The binder covers a patch of strands and adjoining loops on the pyrimidine/purine nucleoside phosphorylase of Photobacterium profundum, where charged and polar side chains lie among prolines, alanines and aromatic rings. The binder is an antibody Fv. All structures here come from modelling, and the effects on binding are predicted from them rather than measured.

Target: MLNVNEYFEGQVKSIGFEAQGDRTSVGVMAAGEYTFGTAAPERMTVVKGSMDVKRPGHVEWETFNAGDDFEVPGDSSFEVKITSSTAYLCDYL

Starting Fv: VH: EVQLVQSGAEVKKPGESLKISCKGSGYDFELSTIGWVRQMPGKGLEWMGIISPGYNDIRYSPSFQGQVTISADKSITTAYLQWSSLKASDTAMYYCARRFVTAKTDEDHWGQGTLVTVSS VL: DIVMTQTPLSSPVTLGQPASISCRSSQSLKFRHFFDALYWLQQRPGQPPRLLIYEASRRASGVPDRFSGSGAGTDFTLKISRVEAEDVGVYYCMQYADLLHTFGGGTKVEIK

Here is the predicted structure of the unmutated complex.
Amino acid sequence: MLNVNEYFEGQVKSIGFEAQGDRTSVGVMAAGEYTFGTAAPERMTVVKGSMDVKRPGHVEWETFNAGDDFEVPGDSSFEVKITSSTAYLCDYL
Amino acid sequence: EVQLVQSGAEVKKPGESLKISCKGSGYDFELSTIGWVRQMPGKGLEWMGIISPGYNDIRYSPSFQGQVTISADKSITTAYLQWSSLKASDTAMYYCARRFVTAKTDEDHWGQGTLVTVSS
Amino acid sequence: DIVMTQTPLSSPVTLGQPASISCRSSQSLKFRHFFDALYWLQQRPGQPPRLLIYEASRRASGVPDRFSGSGAGTDFTLKISRVEAEDVGVYYCMQYADLLHTFGGGTKVEIK
């Protein structure tokens, strides 16, 4: 049975799954601003739409478009700004 | 081999300043988070705060905010815990700790501890 | 803050007998439906702590299989199936569900 993760009062929803020992989430973020905490490091891939992201150790916000990926450190947090609904994949590393 | 080596025991008087150190080796210092943990005599463990040296990101537990300063020097892979004015209630063992977290496994690494005694 | 409550405070155990330690959190420790973000740590007398169990139930490298963790959400248990002399010490649960990690109060295990 698949479980839906809900964040920020339903503004962000994802489905996590495990395959071959690897953990992955697939989700959608509505327009808004969010802060996410991490446990393990993550690779985020934008599937459709665009994300503005501020990561630890980066002085500027960075824009990632569909097809782009980026990594975020474990035991940390990152900020996201979404202008219009954006789909993503998150691989846990 | 990952090691965290802390500075030696300290005996101080109330009102004195102190800076203790934690030197890390065997891992990428800039990619890790180092935490400081207090253990008062006969008591449990308390997180004081954490530093992510590569990100210049320092976070304090609420009860320690404004009570201590956490810092790091990346060039010598060393984290610090510092008091501007010690109190007798600061008498405790202080540990530094590193967490290594992945999707597959977690490891922890702890310094040997630094005993701080504050008495008149 | 997520408050962590351990019971018992002290667990005197006959050598070779089981020990069981309970930990309860004020909030769910579930991380993204993958795992519960809970550590069990062991502190032997005069030593720094060391990790025994992560994700509530997974043993860290080099930890004997007599240590096992169980539970989910807000209720967790550490079990030692047969206590050995080297298991004497204080055991702590710790949540890492948020960046402000918090410890339980500790449980002293000793041979009676």
């Amino acid at each position: 049975m698949l479980n839906v993760n809900e964040y920020f009062e339903g503004q962000v929803k994802s489905i996590g799954f495990e395959a071959q020992g690897d953990r992955t989430s697939v989700g959608v973020m509505a327009a808004g601003e969010y802060t996410f905490g991490t446990a393990a490091p993550e690779r985020m891939t934008v599937v459709k739409g665009s994300m503005d992201v501020k990561r630890p150790g980066h002085v500027e916000w960075e824009t990632f478009n569909a097809g782009d990926d980026f990594e975020v450190p474990g035991d940390s947090s990152f900020e996201v700004k979404i202008t219009s609904s954006t789909a993503y994949l998150c691989d846990y590393l | 081999e990952v090691q965290l080596v802390q500075s030696g025991a300290e005996v101080k008087k109330p009102g004195e300043s102190l800076k203790i150190s934690c030197k890390g080796s065997g891992y990428d210092f800039e990619l890790s988070t180092i935490g400081w943990v207090r253990q008062m005599p006969g008591k449990g463990l308390e997180w004081m705060g954490i530093i992510s040296p590569g990100y210049n990101d320092i976070r304090y537990s609420p009860s320690f905010q404004g009570q201590v300063t956490i810092s790091a020097d990346k060039s010598i892979t060393t984290a610090y815990l510092q008091w501007s004015s010690l109190k007798a209630s600061d008498t405790a063992m202080y540990y530094c700790a590193r967490r290594f977290v992945t999707a597959k496994t977690d490891e922890d690494h702890w310094g040997q501890g630094t005993l701080v005694t504050v008495s008149s | 803050d997520i408050v962590m409550t351990q019971t018992p405070l002290s667990s005197p155990v006959t050598l070779g007998q089981p020990a069981s330690i309970s930990c309860r959190s004020s909030q769910s420790l579930k991380f993204r439906h993958f795992f519960d973000a809970l550590y069990w740590l062991q502190q032997r007398p005069g030593q720094p702590p060391r990790l025994l169990i992560y994700e509530a139930s997974r043993r860290a490298s080099g930890v004997p299989d007599r240590f096992s963790g169980s539970g989910a959400g807000t209720d967790f248990t550490l079990k030692i199936s047969r206590v050995e002399a080297e298991d004497v010490g204080v055991y702590y649960c710790m949540q890492y569900a948020d960046l402000l990690h918090t410890f339980g109060g500790g449980t002293k295990v000793e041979i009676k």

H: and L: mark heavy- and light-chain residues, numbered sequentially along each chain; unprefixed residues belong to the target. Each mutant is compared with the parent sequence, the best design so far, and only an improvement replaces it.

## Mutant 1: H:Arg99Ser and L:Phe31Tyr

With H:Arg99Ser and L:Phe31Tyr in place, the target is predicted to be engaged far worse than by the parent sequence. In CDR-H3, serine reduces a salt bridge with Asp75 to a hydrogen bond. In CDR-L1, tyrosine adds hydrogen bonds to Glu42 and the Ala39 backbone. The lost charge pair may be costly, but this mutant cannot separate the two changes.

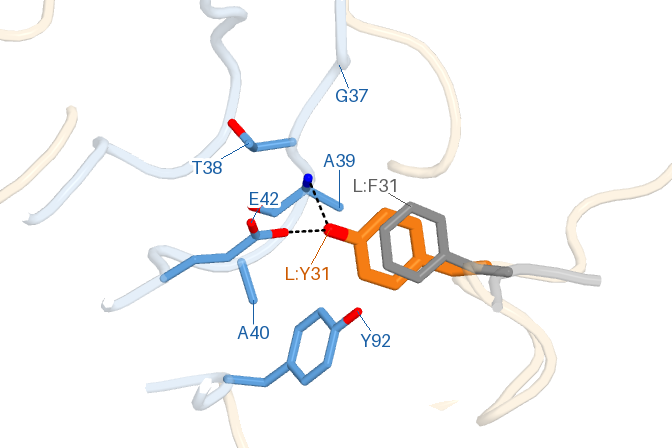
L:Phe31Tyr near Ala39, Glu42 and Tyr92, with the old side chain gray, the new one orange and target residues blue. Here and below, any dashes link polar atoms that lie close in one sampled model; a bond that most other predictions lack is treated as absent in the text.

## Mutant 2: H:Asp57Tyr

The modelled interaction between the target and the H:Asp57Tyr variant is essentially unaffected. This CDR-H2 aspartate has no stable partner, whereas tyrosine rests against Pro56 and Ser76. However, H:Tyr55 loses its own contact with Pro56, so one ring may simply substitute for another.

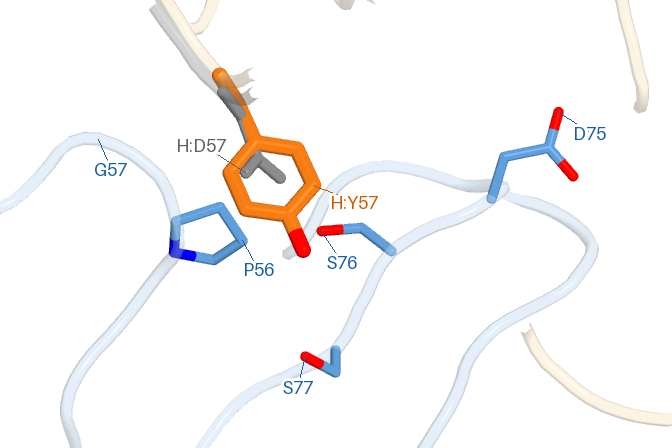
H:Asp57Tyr near Pro56 and Ser76, with the old binder superimposed on the new pose.

## Mutant 3: H:Lys104His and L:His33Thr

Checked in silico, H:Lys104His with L:His33Thr looks like a downgrade. The CDR-H3 lysine forms a salt bridge with Asp22 and hydrogen-bonds to the Gly21 backbone; the shorter, mostly neutral histidine does neither. In CDR-L1, threonine still reaches Asn5 but gives up Asn3. Either loss could be responsible.

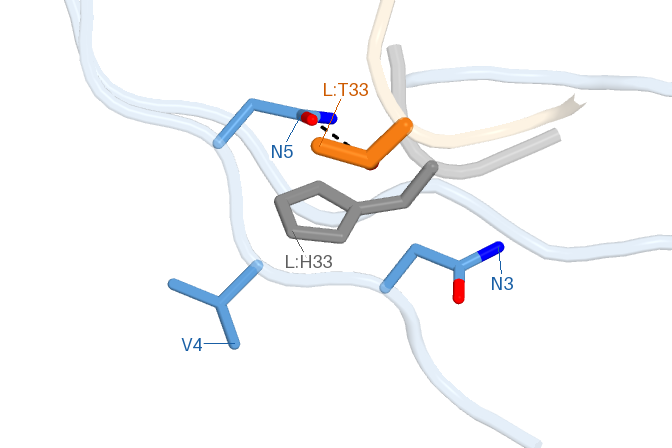
L:His33Thr beside Asn3, Val4 and Asn5.

## Mutant 4: L:Phe31Tyr

For binding the target, L:Phe31Tyr alone is expected to make the Fv inferior to the parent sequence. Phenylalanine touches only Ala39, while tyrosine also meets Thr38 and Tyr92 and hydrogen-bonds to Glu42 and the Ala39 backbone. Yet H:Val101 loses Ala39 and Ala40, and H:Ala103 loses Tyr92. One loop's gain seems to come at its neighbour's expense. The setback is smaller than in mutant 1, suggesting that H:Arg99Ser does harm of its own.

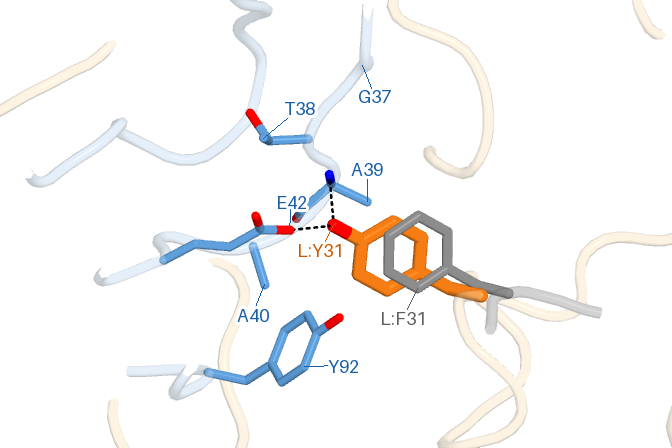
L:Phe31Tyr among Thr38, Ala39, Glu42 and Tyr92.

## Mutant 5: L:Phe31Tyr and L:His33Asp

With L:Phe31Tyr and L:His33Asp, the Fv is computed to engage the target less well than the parent sequence does. Tyrosine behaves as before, and aspartate hydrogen-bonds to Asn5, Tyr7, Ser14, Ser25 and the Gly16 backbone. Meanwhile, H:Lys104 loses Gly21 and Asp22. Stripping water from a carboxylate is expensive, and the new bonds may not repay that cost.

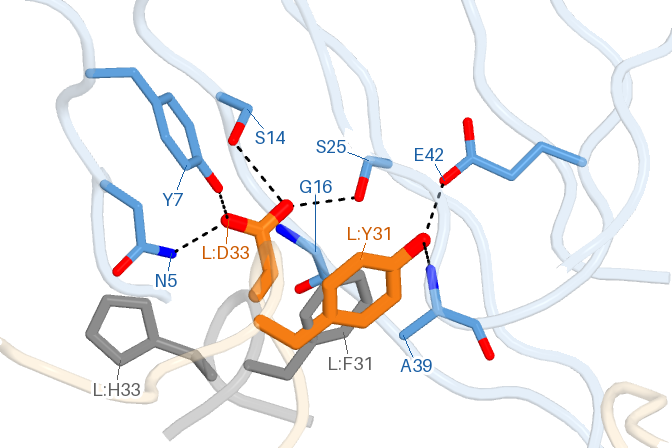
L:His33Asp and L:Phe31Tyr with Asn5, Tyr7, Ser14, Ser25, Ala39 and Glu42.

## Mutant 6: L:Phe31Tyr and L:His33Gly

The predicted interaction benefits when L:Phe31Tyr is paired with L:His33Gly. In place of histidine's side-chain contacts, glycine hydrogen-bonds to Asn3 and Asn5 through its backbone, while tyrosine again reaches Ala39 and Glu42. Only the glycine distinguishes this design from mutant 4, so it earns the credit in this background. Having no side chain plausibly lets the loop settle against the target's strand. Both mutations enter the parent sequence.

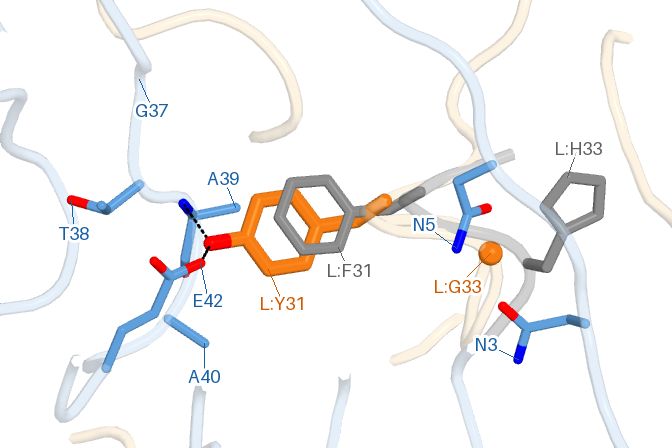
L:Phe31Tyr and L:His33Gly with Asn3, Asn5, Ala39 and Glu42.

## Mutant 7: H:Ser52Leu and H:Ala103Asp

In silico, H:Ser52Leu with H:Ala103Asp makes no appreciable difference. Leucine only grazes Pro73 and Ser76, where serine has no lasting contact. Aspartate keeps alanine's backbone hydrogen bond with Leu93 and adds packing against Tyr92 and Leu93, but brings its negative charge near Asp22. Gains and penalties may cancel.

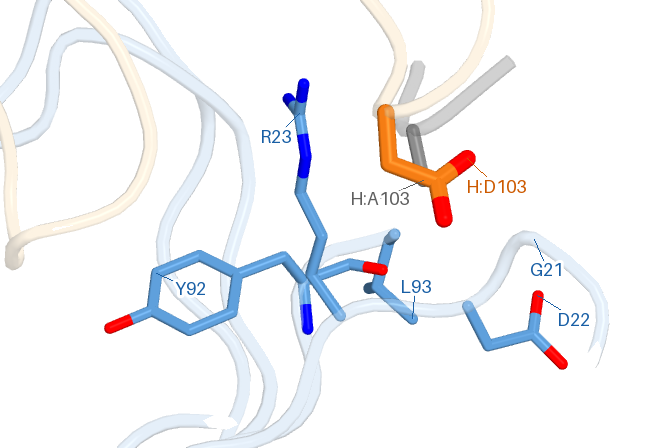
H:Ala103Asp near Asp22, Tyr92 and Leu93.

## Mutant 8: H:Ile50Arg and H:Thr102Val

Together, H:Ile50Arg and H:Thr102Val are expected to make a binder superior to the parent sequence. In CDR-H2, isoleucine hardly reaches Asp75, whereas the long, positive arginine forms a salt bridge with it and hydrogen-bonds to its backbone. Valine, like threonine, merely brushes Pro41 and Leu93. Arginine is therefore the likelier cause, though neither mutation is tested alone. Both are carried forward.

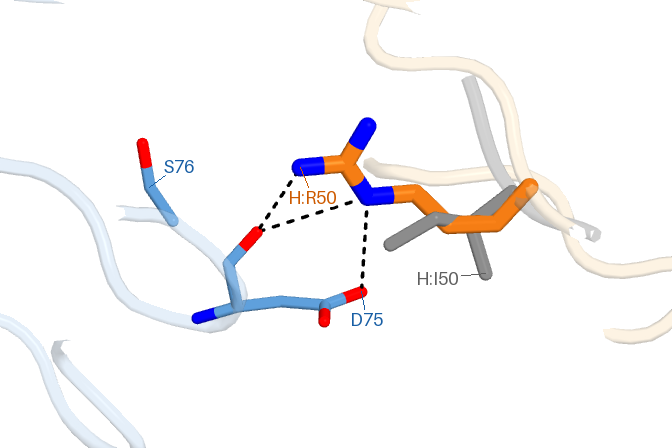
H:Ile50Arg beside Asp75 and Ser76.

## Mutant 9: L:Gly33His

With L:Gly33His in place, predicted engagement of the target is far poorer than for the parent sequence. Histidine lies against Asn3 and Asn5 and hydrogen-bonds to Asn5 and the Val4 backbone. However, glycine's backbone bonds disappear, and both H:Arg99 and L:Tyr31 lose their hydrogen bonds to the Ala39 backbone. Bulk here appears to unsettle the surrounding interface.

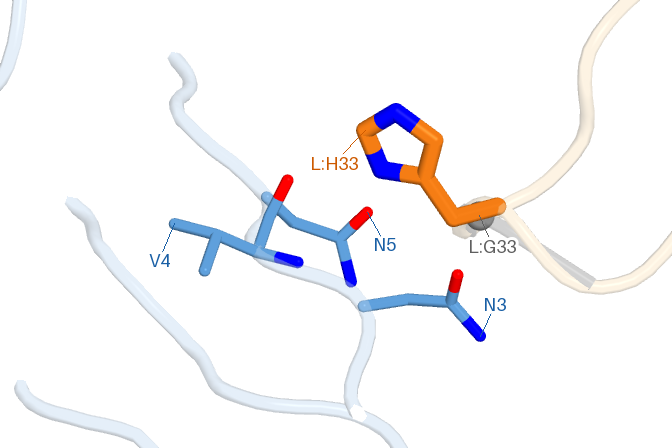
L:Gly33His beside Asn3, Val4 and Asn5.

## Mutant 10: L:Tyr31Met and L:Phe34Asn

The computed interaction with the variant carrying L:Tyr31Met and L:Phe34Asn suffers greatly. Methionine retains only packing against Ala39, without tyrosine's hydrogen bonds. Asparagine turns to Asn3 and Asn5, leaving the surface that phenylalanine covers across Gly16, Phe17, Arg23, Thr24 and Tyr92. Broad rings probably suit this face, but the share of each is unknown.

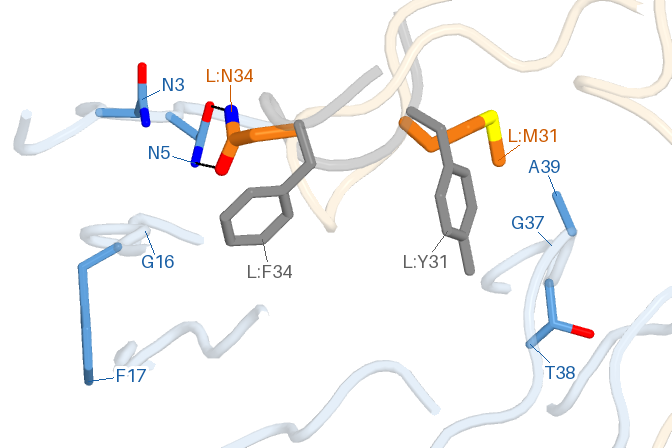
L:Phe34Asn and L:Tyr31Met with Asn3, Asn5, Gly16, Phe17 and Ala39.

## Mutant 11: H:Tyr55Ser

Assessed computationally, H:Tyr55Ser looks like an upgrade, and it joins the parent sequence. The CDR-H2 tyrosine leans on Pro73 and shares a backbone hydrogen bond with Gly57; serine only skims Pro56 and Gly57. H:Arg99 also loses its salt bridge with Asp75. These contacts do not explain the improvement.

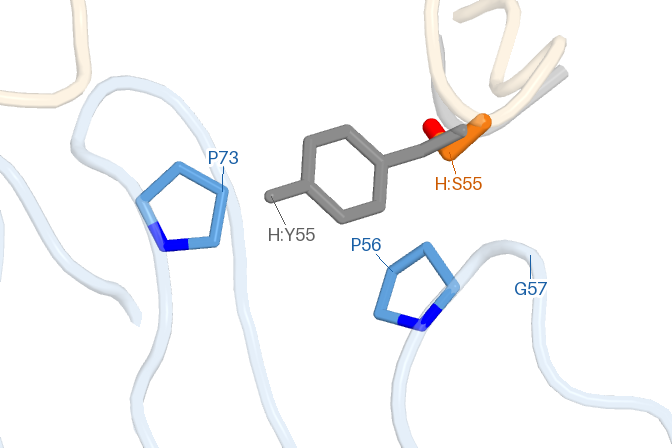
H:Tyr55Ser near Pro56, Gly57 and Pro73.

## Mutant 12: H:Ala103Asp

In predicted binding, H:Ala103Asp leaves the Fv on par with the parent sequence. Alanine now makes only glancing contact with Pro41 and Leu93, and aspartate with Pro41 alone. As mutant 7 also suggests, this position seems peripheral enough to tolerate a charge.

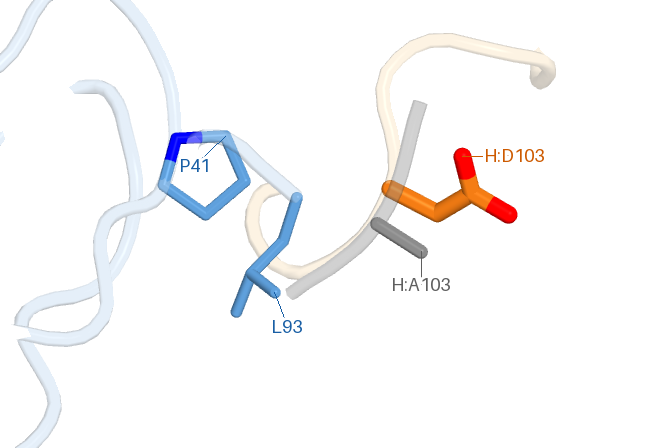
H:Ala103Asp near Pro41 and Leu93.

## Mutant 13: H:Arg99Gln

With H:Arg99Gln, the target is modelled as less well engaged than by the parent sequence. Arginine hydrogen-bonds to the Ala39 backbone and lies against Asp75, while glutamine scarcely reaches either. Even without a salt bridge, arginine's length and charge probably help it span these two parts of the target, consistent with mutant 1.

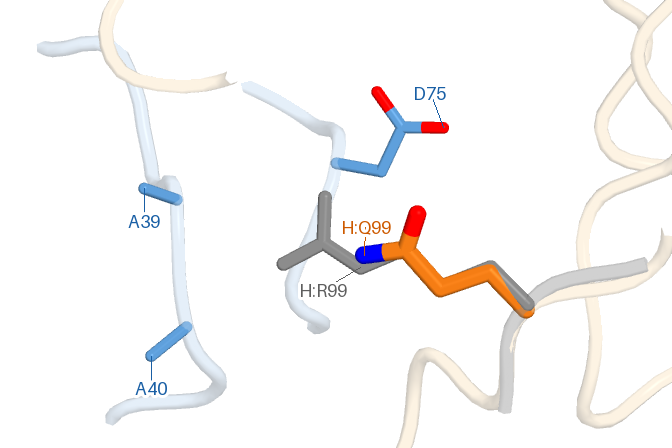
H:Arg99Gln with Ala39, Ala40 and Asp75.

## Mutant 14: H:Thr33Ser and H:Ser55Tyr

The predicted interaction suffers when H:Thr33Ser and H:Ser55Tyr are combined. In CDR-H1, serine keeps threonine's hydrogen bond to Asp75 but loses its packing there. Tyrosine recovers Gly57 and Pro73, and the H:Arg99 salt bridge returns, while L:Phe34 loses Thr24. Reversing mutant 11 could account for the decline, so the effect of H:Thr33Ser remains uncertain.

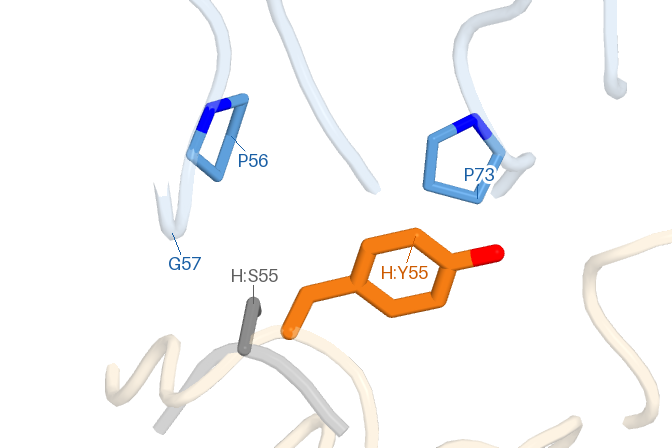
H:Ser55Tyr near Pro56, Gly57 and Pro73.

## The resulting design

The best design is mutant 11, predicted to bind far better than the starting Fv. It carries H:Ile50Arg, H:Tyr55Ser, H:Thr102Val, L:Phe31Tyr and L:His33Gly.

Final Fv: VH: EVQLVQSGAEVKKPGESLKISCKGSGYDFELSTIGWVRQMPGKGLEWMGRISPGSNDIRYSPSFQGQVTISADKSITTAYLQWSSLKASDTAMYYCARRFVVAKTDEDHWGQGTLVTVSS VL: DIVMTQTPLSSPVTLGQPASISCRSSQSLKYRGFFDALYWLQQRPGQPPRLLIYEASRRASGVPDRFSGSGAGTDFTLKISRVEAEDVGVYYCMQYADLLHTFGGGTKVEIK

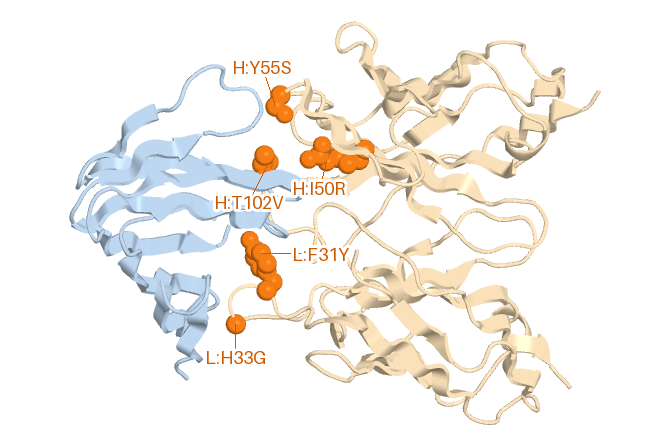
The final complex, with the target pale blue, the binder pale orange and side chains that differ from the start as orange spheres.

The predictions favor a binder that holds two regions. Around Asp75, they favor positive and hydrogen-bonding side chains: H:Arg50 supplies the salt bridge, H:Thr33 and L:His101 add hydrogen bonds, and the long H:Arg99 reaches across to Ala39. Along the strands, they favor a CDR-L1 with L:Gly33 against Asn3 and Asn5, the positive L:Arg32 paired with Glu42, and the aromatic L:Phe34 over Gly16 and Phe17. L:Tyr31 bonds to Ala39 and Glu42, but features in an improvement only alongside that glycine.

The predictions also prefer serine to tyrosine at H:55, and are indifferent to the changes tried at H:52, H:57 and H:103. They argue against shortening H:Arg99, placing a bulky side chain at L:33, or removing the rings at L:31 and L:34 together.